Side-chain swaps in a nanobody against an EthD family reductase

The target was an EthD family reductase from Pseudonocardia.

Target sequence: MYLLTATYAHPDDPERFLAHFRDVHSPIVRRFPGLRHLSWSRCETADGTPPPDHLIARVGFADRESALAALASPAGKEAVDDLALFAGAGVRIDLGEEVVEL

Starting nanobody, numbered sequentially along the chain rather than by an antibody scheme: QVQLQESGGGLVQAGGSLRLSCAASGRTFLLPVMGWFRQAPGKEREFVAAVNLRGPSTYYADSVKGRFTISRDNAKNTVFLQMNSLKPEDTAVYYCAGGVLVVAVDDEELYNYWGKGTQVTVSS

Here is the predicted structure of the unmutated complex.
Amino acid sequence: MYLLTATYAHPDDPERFLAHFRDVHSPIVRRFPGLRHLSWSRCETADGTPPPDHLIARVGFADRESALAALASPAGKEAVDDLALFAGAGVRIDLGEEVVEL
Amino acid sequence: QVQLQESGGGLVQAGGSLRLSCAASGRTFLLPVMGWFRQAPGKEREFVAAVNLRGPSTYYADSVKGRFTISRDNAKNTVFLQMNSLKPEDTAVYYCAGGVLVVAVDDEELYNYWGKGTQVTVSS
Repeated sequence: MYLLTATYAHPDDPERFLAHFRDVHSPIVRRFPGLRHLSWSRCETADGTPPPDHLIARVGFADRESALAALASPAGKEAVDDLALFAGAGVRIDLGEEVVEL
Repeated sequence: QVQLQESGGGLVQAGGSLRLSCAASGRTFLLPVMGWFRQAPGKEREFVAAVNLRGPSTYYADSVKGRFTISRDNAKNTVFLQMNSLKPEDTAVYYCAGGVLVVAVDDEELYNYWGKGTQVTVSS
């Protein structure tokens, strides 16, 4: 599977961030053509210290071409525009093939 | 969202130079990549150059390598295109573009924000 990973920095208002992410942003992503996987995690550290990032989302596709086509689609453009409304602290987007070892 | 404004276009003789600027405003934290595309009359828009705003990487179309240089001033949210040794075939409207991905930088469909364009005319 080919993953688009979005890593979000700590927002000023974590509850507002989560509400928008869950109720507005995630539904846009669910409309991506070729979507195979969507998951997200709120970050924490093993020792209880503050994590460097707030939330990591994972968006899965069949291959690199499918991931890029989804981002070029109307739903993909809408998702990028939506980042301006809730991801003001920053977001990093990484792409890569998922190597499954189990 | 993000607004992009080009400047620096004009008329120049073949062999001359021009420097284009693109100022980004608004929510510029969304733009790890900025680039330049151009469209000549009757032709499709084509990739010219791009720069990774979060790293050292620059990218050029083969037709402009060695003649054009892309650079940035992150403090001013501005990207520049220095165009040297200009040829009549460089005549086009030049568009600034911004995107969220530093992959497939020559694919205009992956850019999210576009300027209105600036005319560059190279006379022979």

All structures and binding effects described here were predicted by computation, not measured.

The first variant carried Leu30Glu in CDR1, where the leucine lay against the target's Leu83 and Ala84. The predicted effect was reduced binding. Glu30 found no stable partner, and the binder's Gln1 and Arg27 lost their contacts, although its Thr28 and Phe29 picked up others. A carboxylate was probably ill suited to this nonpolar patch of helix.

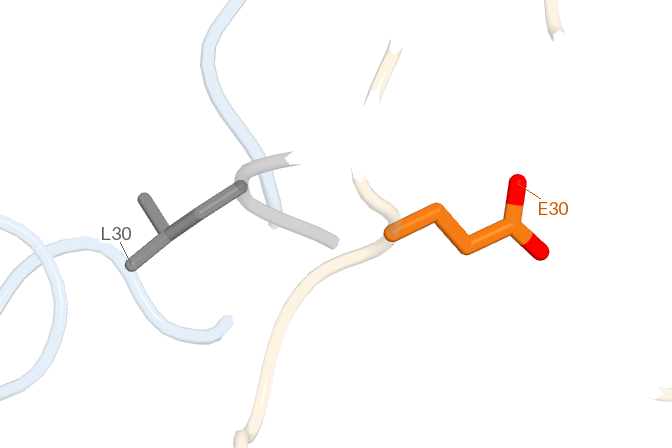
Leu30Glu, with the old binder laid onto the new pose and no target residue near enough to draw; close-ups show old side chains in gray, new ones in orange and target residues in blue. Here and below, any dashes link polar atoms that lie close in one sampled model; some don't hold up in repeat predictions, and the text doesn't count them.

Val103Leu/Leu110Ser changed CDR3 residues that touched the target's Leu95 and its Leu68 and Ala72, respectively. In the modelling, the pair appeared to compromise binding severely. No reliable placement of the binder emerged. Serine may have left a hydrophobic surface uncovered, but the effects of the two swaps could not be separated.

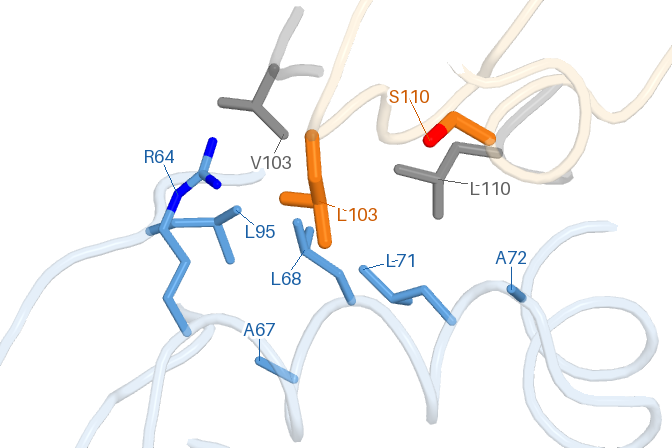
Val103Leu/Leu110Ser laid onto the earlier design's pose, near target Arg64, Leu68, Leu71, Ala72 and Leu95.

Phe29Trp/Tyr113Gly replaced a CDR1 ring resting on the target's Ala87 and Gly88 and a CDR3 tyrosine hydrogen-bonded to its Asp81. This variant was predicted to bind less well than the running best. Trp29 kept both loop contacts and reached target Gly90, whereas Gly113 made no lasting contact and the binder's Gln1 left Asp81. Removal of the tyrosine may have outweighed the broader ring, though neither swap was isolated.

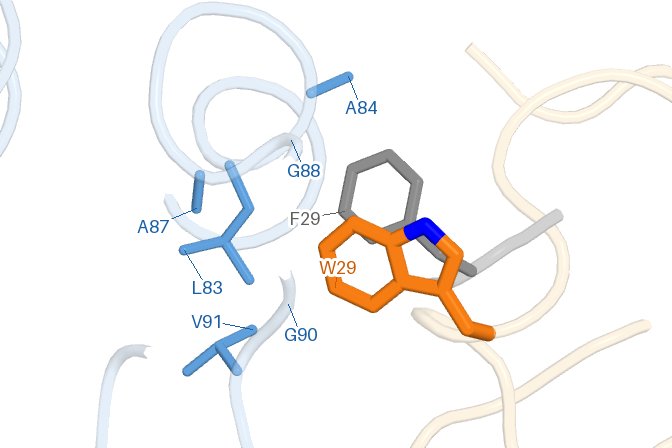
Phe29Trp beside target Leu83, Ala84, Ala87, Gly88, Gly90 and Val91.

Leu110Met/Tyr113Phe altered the leucine covering target Leu68 and Ala72 and removed the hydroxyl from the tyrosine bonded to target Asp81. The prediction was a large reduction in binding. The complex was too uncertain for contacts to be assigned. Both swaps were conservative, but methionine is more flexible than leucine and phenylalanine's side chain cannot donate a hydrogen bond, so either could have contributed.

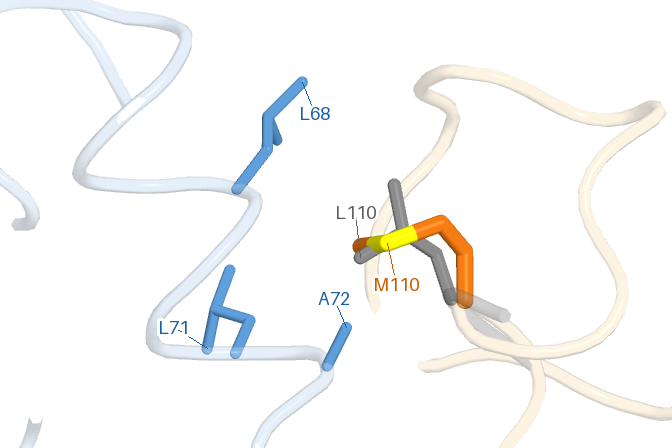
Leu110Met with target Leu68, Leu71 and Ala72.

Pro32Ala changed a CDR1 residue that had no persistent contact with the target. Computationally, the swap appeared neutral, and it was not retained. Ala32 also stayed clear of the target. Elsewhere, the binder's Val103 gained a contact with target Leu68 and its Tyr113 lost the bond to Asp81. The proline's rigidity seemed dispensable here.

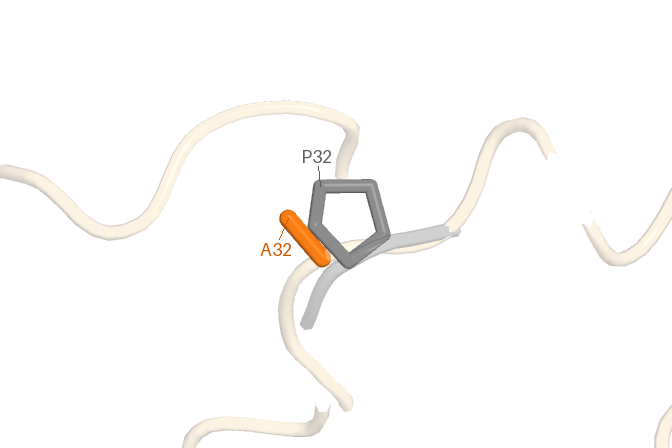
Pro32Ala, with no target residue near enough to draw.

Leu110Trp changed only the residue seated on the target's Leu68 and Ala72. The binder carrying it was predicted to fall far short of the running best. Its position on the target could not be established. An indole may have been too bulky for a helical surface that accommodated leucine.

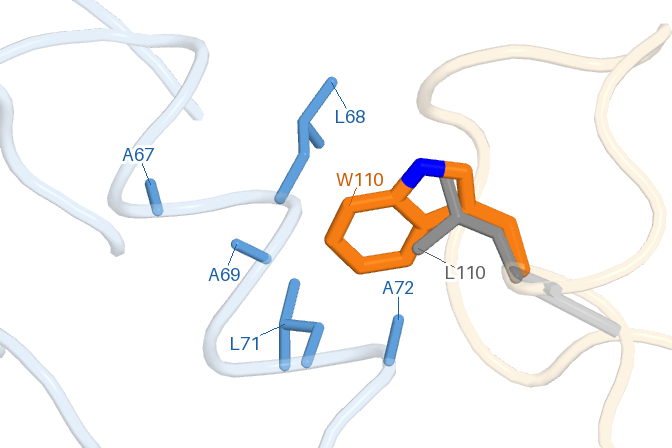
Leu110Trp laid onto the earlier design's pose, near target Leu68, Leu71 and Ala72.

Arg54Met replaced a CDR2 arginine that only grazed the target's Val91. The predicted result was much weaker binding. No dependable complex was obtained, which so faint an original contact did not explain. The arginine's charge or hydrogen-bonding capacity may have mattered more than its packing.

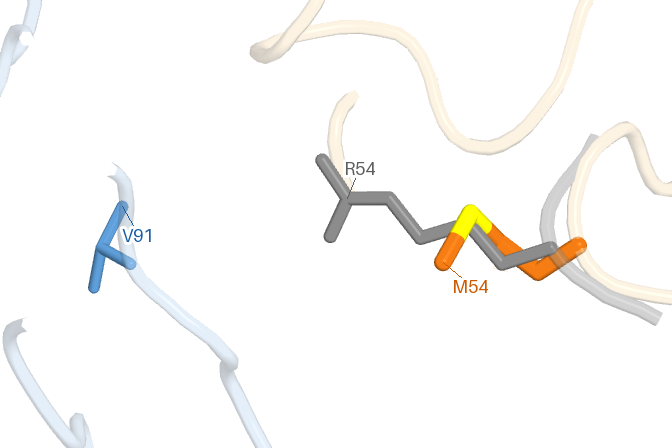
Arg54Met next to target Val91.

Leu110Arg introduced a positive charge where leucine met target Leu68 and Ala72. In the calculations, it appeared to impair binding greatly. The binding geometry was again unresolved. Together with the tryptophan result, this suggested that the site needed a hydrophobic side chain of about leucine's size.

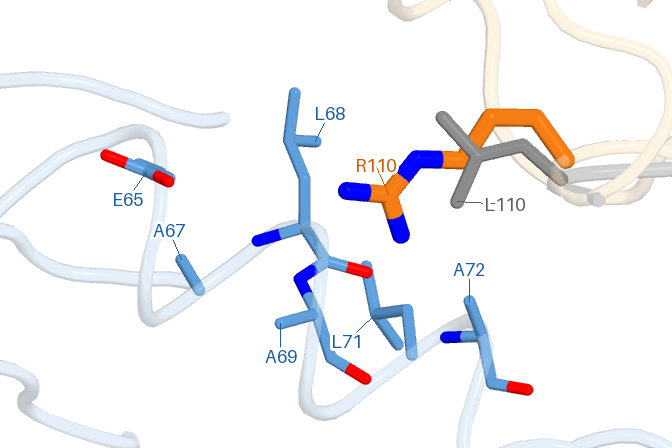
Leu110Arg laid onto the earlier design's pose, near target Glu65, Leu68, Leu71 and Ala72.

Val103Thr exchanged a methyl for a hydroxyl on the CDR3 residue touching target Leu95. This variant was predicted to underperform the running best. Thr103 merely brushed Leu95 and the target's Arg64. It probably gave up hydrophobic contact while being too short, and uncharged, to engage the arginine in return.

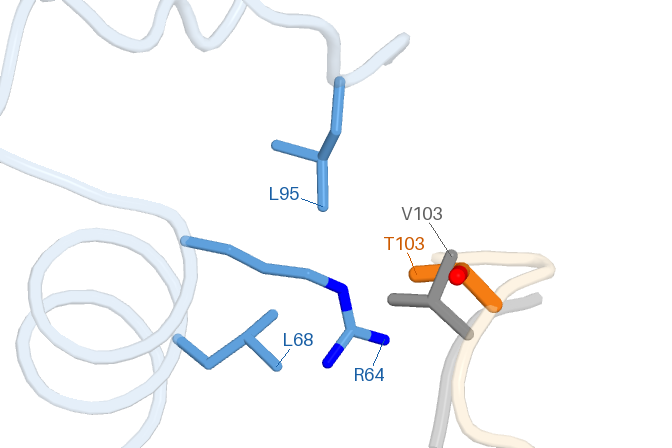
Val103Thr among target Arg64, Leu68 and Leu95.

Arg27Leu/Asn112Tyr replaced a CDR1 arginine that lay against target Ala84 and hydrogen-bonded to its backbone, and a CDR3 asparagine touching target Val80. The prediction was for weaker binding. Leu27 still touched Ala84 but lacked the bond. Tyr112 bonded to the backbone of target Leu71 and contacted Gly76, Lys77 and Val80, and the binder's Val103 gained a backbone bond to target Arg64. However, the binder's Phe29, Leu30 and Leu101 lost contacts with Ala87, Ala84 and Ile93, respectively. Local gains may have come at the expense of the wider fit, with neither swap clearly responsible.

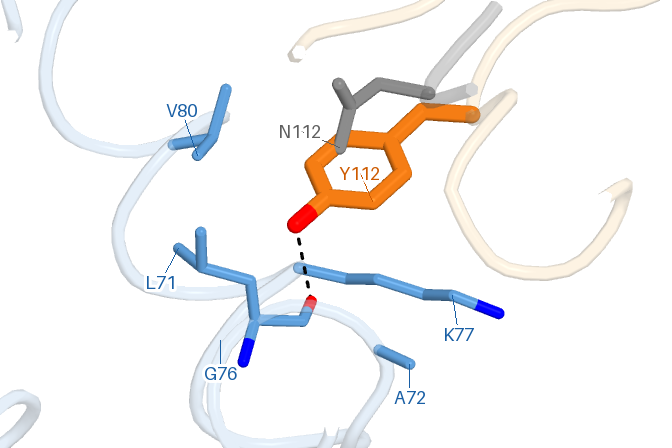
Asn112Tyr with target Leu71, Ala72, Gly76, Lys77 and Val80.

Leu101Ile/Asn112Pro changed the CDR3 leucine bridging target Leu71 and Ile93, along with the asparagine on target Val80. As modelled, the pair appeared to weaken binding drastically. No trustworthy arrangement of the two proteins was found. Isoleucine branches nearer the backbone and proline restricts it, so either might have distorted the loop.

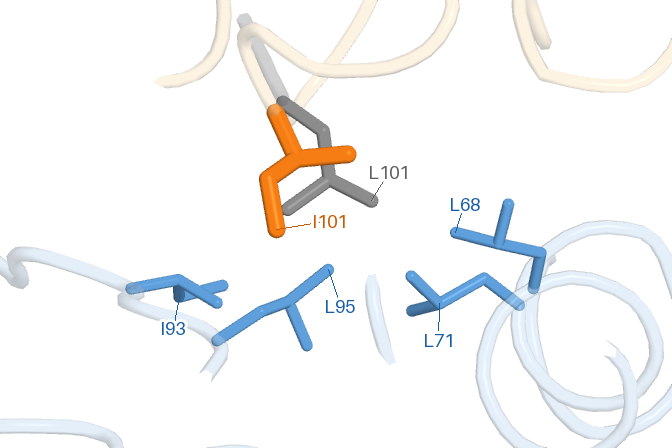
Leu101Ile among target Leu68, Leu71, Ile93 and Leu95.

Arg54Pro revisited the CDR2 arginine in marginal contact with target Val91. The resulting binder was expected to perform far worse than the running best. It had no well-defined position on the target. Proline could have strained the loop, but the similar result with methionine pointed to loss of the arginine itself.

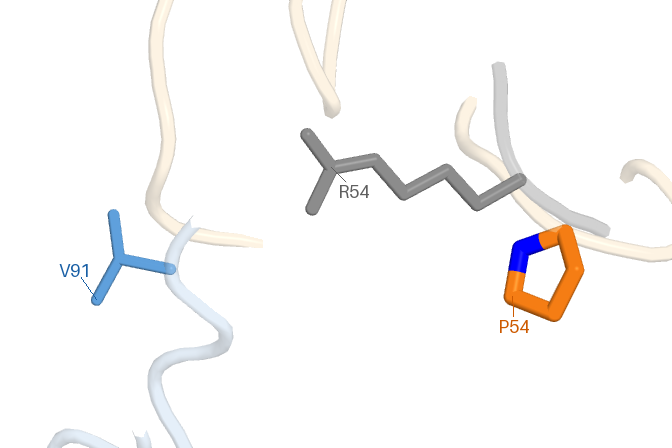
Arg54Pro laid onto the earlier design's pose, near target Val91.

Val100Pro/Glu109Ser changed two CDR3 residues, the valine touching target Val80 and the glutamate joined to target Lys77 by a backbone hydrogen bond. The predicted effect was enhanced binding, and this variant became the running best. Pro100 and Ser109 preserved both interactions, while the binder's Leu30 lost touch with Ala84, so the contacts did not explain the gain. Proline may have stiffened the loop in a useful shape, but neither swap could be credited alone.

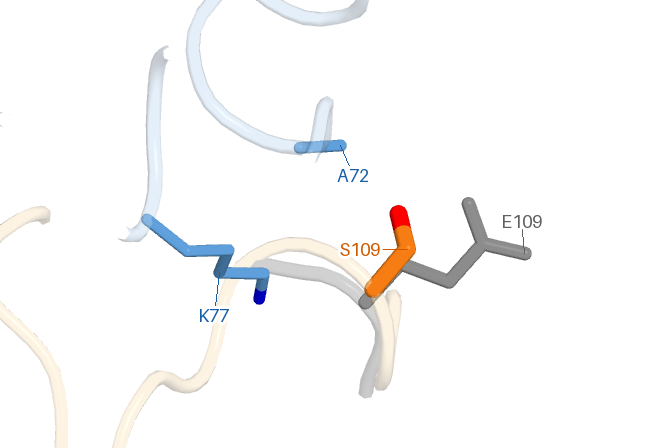
Glu109Ser beside target Ala72 and Lys77.

Asn112Thr, made on this new background, replaced the asparagine against target Val80. In the model, it appeared to compromise binding. Thr112 still touched Val80 and the binder's Leu30 regained Ala84, but the binder's Tyr111 lost a backbone hydrogen bond to target Lys77. Asparagine may have supported the local loop conformation better than threonine did.

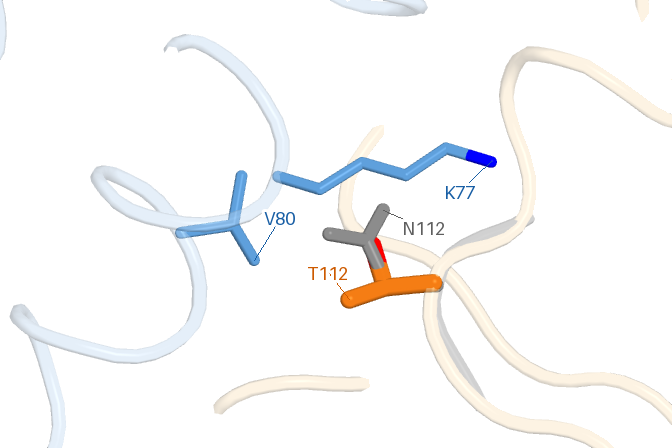
Asn112Thr with target Lys77 and Val80.

Asn112Trp placed a large aromatic ring at the same Val80 contact. This variant was predicted to trail the running best by a wide margin. No credible complex formed in the model. Every variant lacking Asn112 had fared worse, suggesting that both its modest size and its particular shape suited the site.

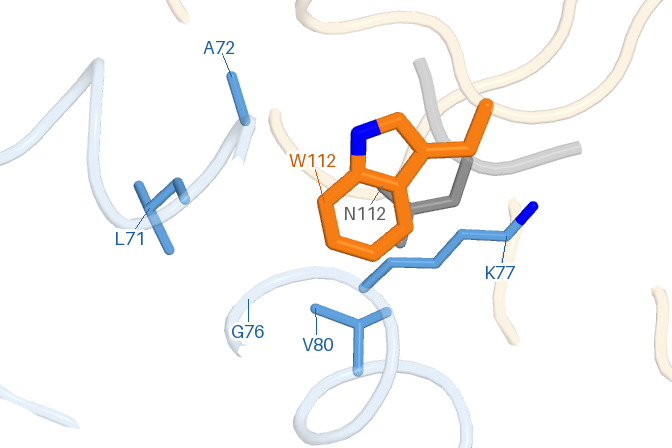
Asn112Trp with target Leu71, Ala72, Gly76, Lys77 and Val80.

Ser109Thr added a methyl group to the residue sharing a backbone hydrogen bond with target Lys77. The prediction was essentially unchanged binding, and serine was kept. Thr109 maintained the bond, and the binder's Phe29 gained a contact with target Val91. Glutamate, serine and threonine had all supported this bond, as would be expected if it depended little on the side chain.

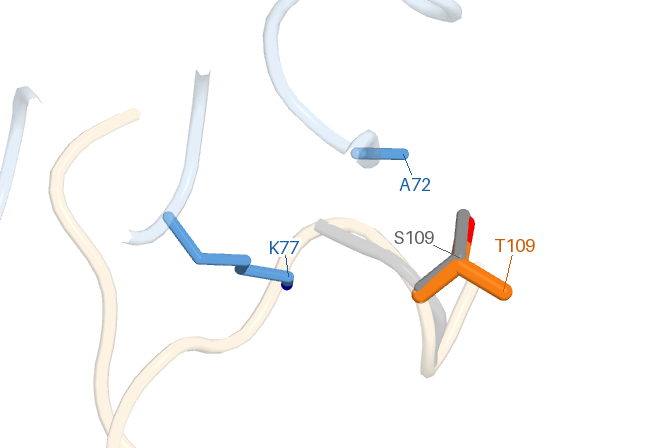
Ser109Thr beside target Ala72 and Lys77.

Leu30Tyr changed the CDR1 leucine, which in the running best touched only target Leu83. By computation, the swap appeared to boost binding, and it was carried forward. Tyr30 spread across target Val80, Leu83 and Ala84, and the binder's Arg54 gained a hydrogen bond to the backbone of target Val91. The broad ring probably covered this nonpolar helix face more fully than leucine, without the charge that glutamate had brought.

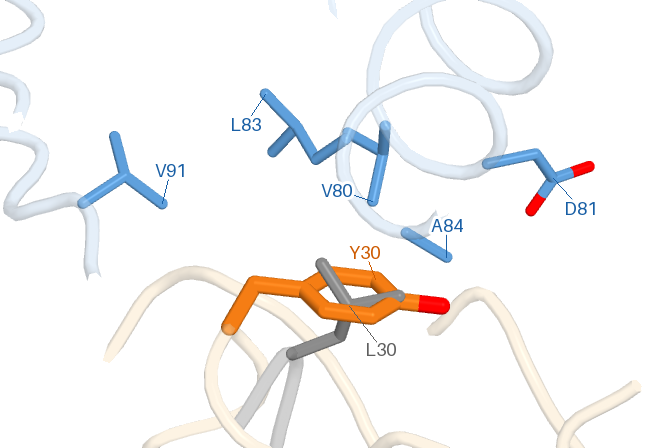
Leu30Tyr with target Val80, Asp81, Leu83, Ala84 and Val91.

Val103Glu replaced a valine that by then only skimmed the target's Arg64, Leu68 and Leu95. The binder carrying it was predicted to outperform the running best, and took its place. Glu103 lay against Arg64 and formed a salt bridge with it, although the binder's Leu110 lost a contact with target Leu71. Unlike threonine, glutamate had the reach and charge to pair with the arginine, which likely accounted for the gain.

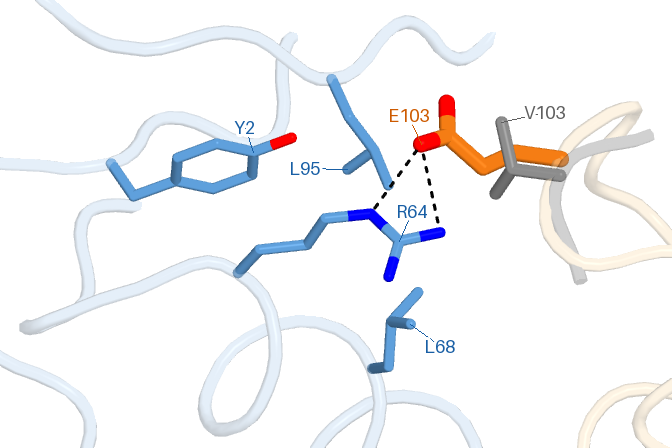
Val103Glu with target Tyr2, Arg64, Leu68 and Leu95.

The best design overall carried Leu30Tyr/Val100Pro/Val103Glu/Glu109Ser. It was predicted to bind far better than the starting nanobody, with a confidently modelled interface.

Final sequence: QVQLQESGGGLVQAGGSLRLSCAASGRTFYLPVMGWFRQAPGKEREFVAAVNLRGPSTYYADSVKGRFTISRDNAKNTVFLQMNSLKPEDTAVYYCAGGPLVEAVDDESLYNYWGKGTQVTVSS

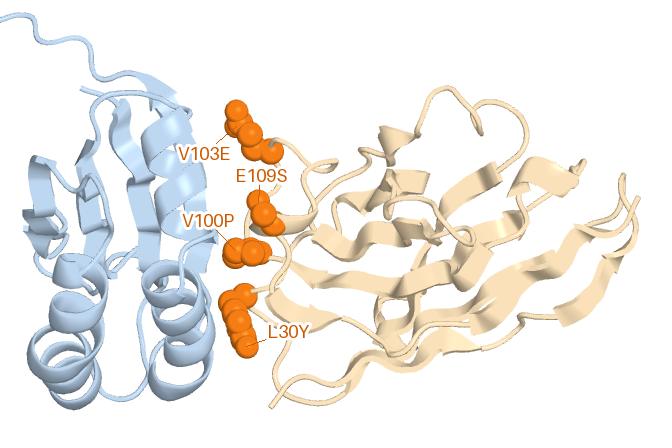
The final complex, with the target in pale blue, the binder in pale orange and side chains differing from the start as orange spheres.

Against this target, the predictions favored nonpolar coverage of the helices, bordered by specific polar contacts. In CDR1, they favored an aromatic tyrosine at binder position 30 over target Val80, Leu83 and Ala84, alongside the retained Phe29 on the Ala87 and Gly88 loop and Arg27 bonded to the Ala84 backbone. In CDR2, they favored keeping Arg54, which ultimately bonded to the backbone of target Val91. In CDR3, they favored an acidic residue at 103 facing target Arg64, leucine at 110 on Leu68 and Ala72, and asparagine at 112 on Val80. Binder Pro100 and Ser109 were favored as a pair, with threonine tolerated at 109, and backbone bonds from 109 and 111 held target Lys77. Binder Leu101, finally on target Leu95, and Tyr113, bonded to target Asp81, also seemed worth keeping, though neither was changed alone. The predictions disfavored a negative charge at binder position 30, threonine at 103, bulk or positive charge at 110, and every tested replacement of Arg54 or Asn112.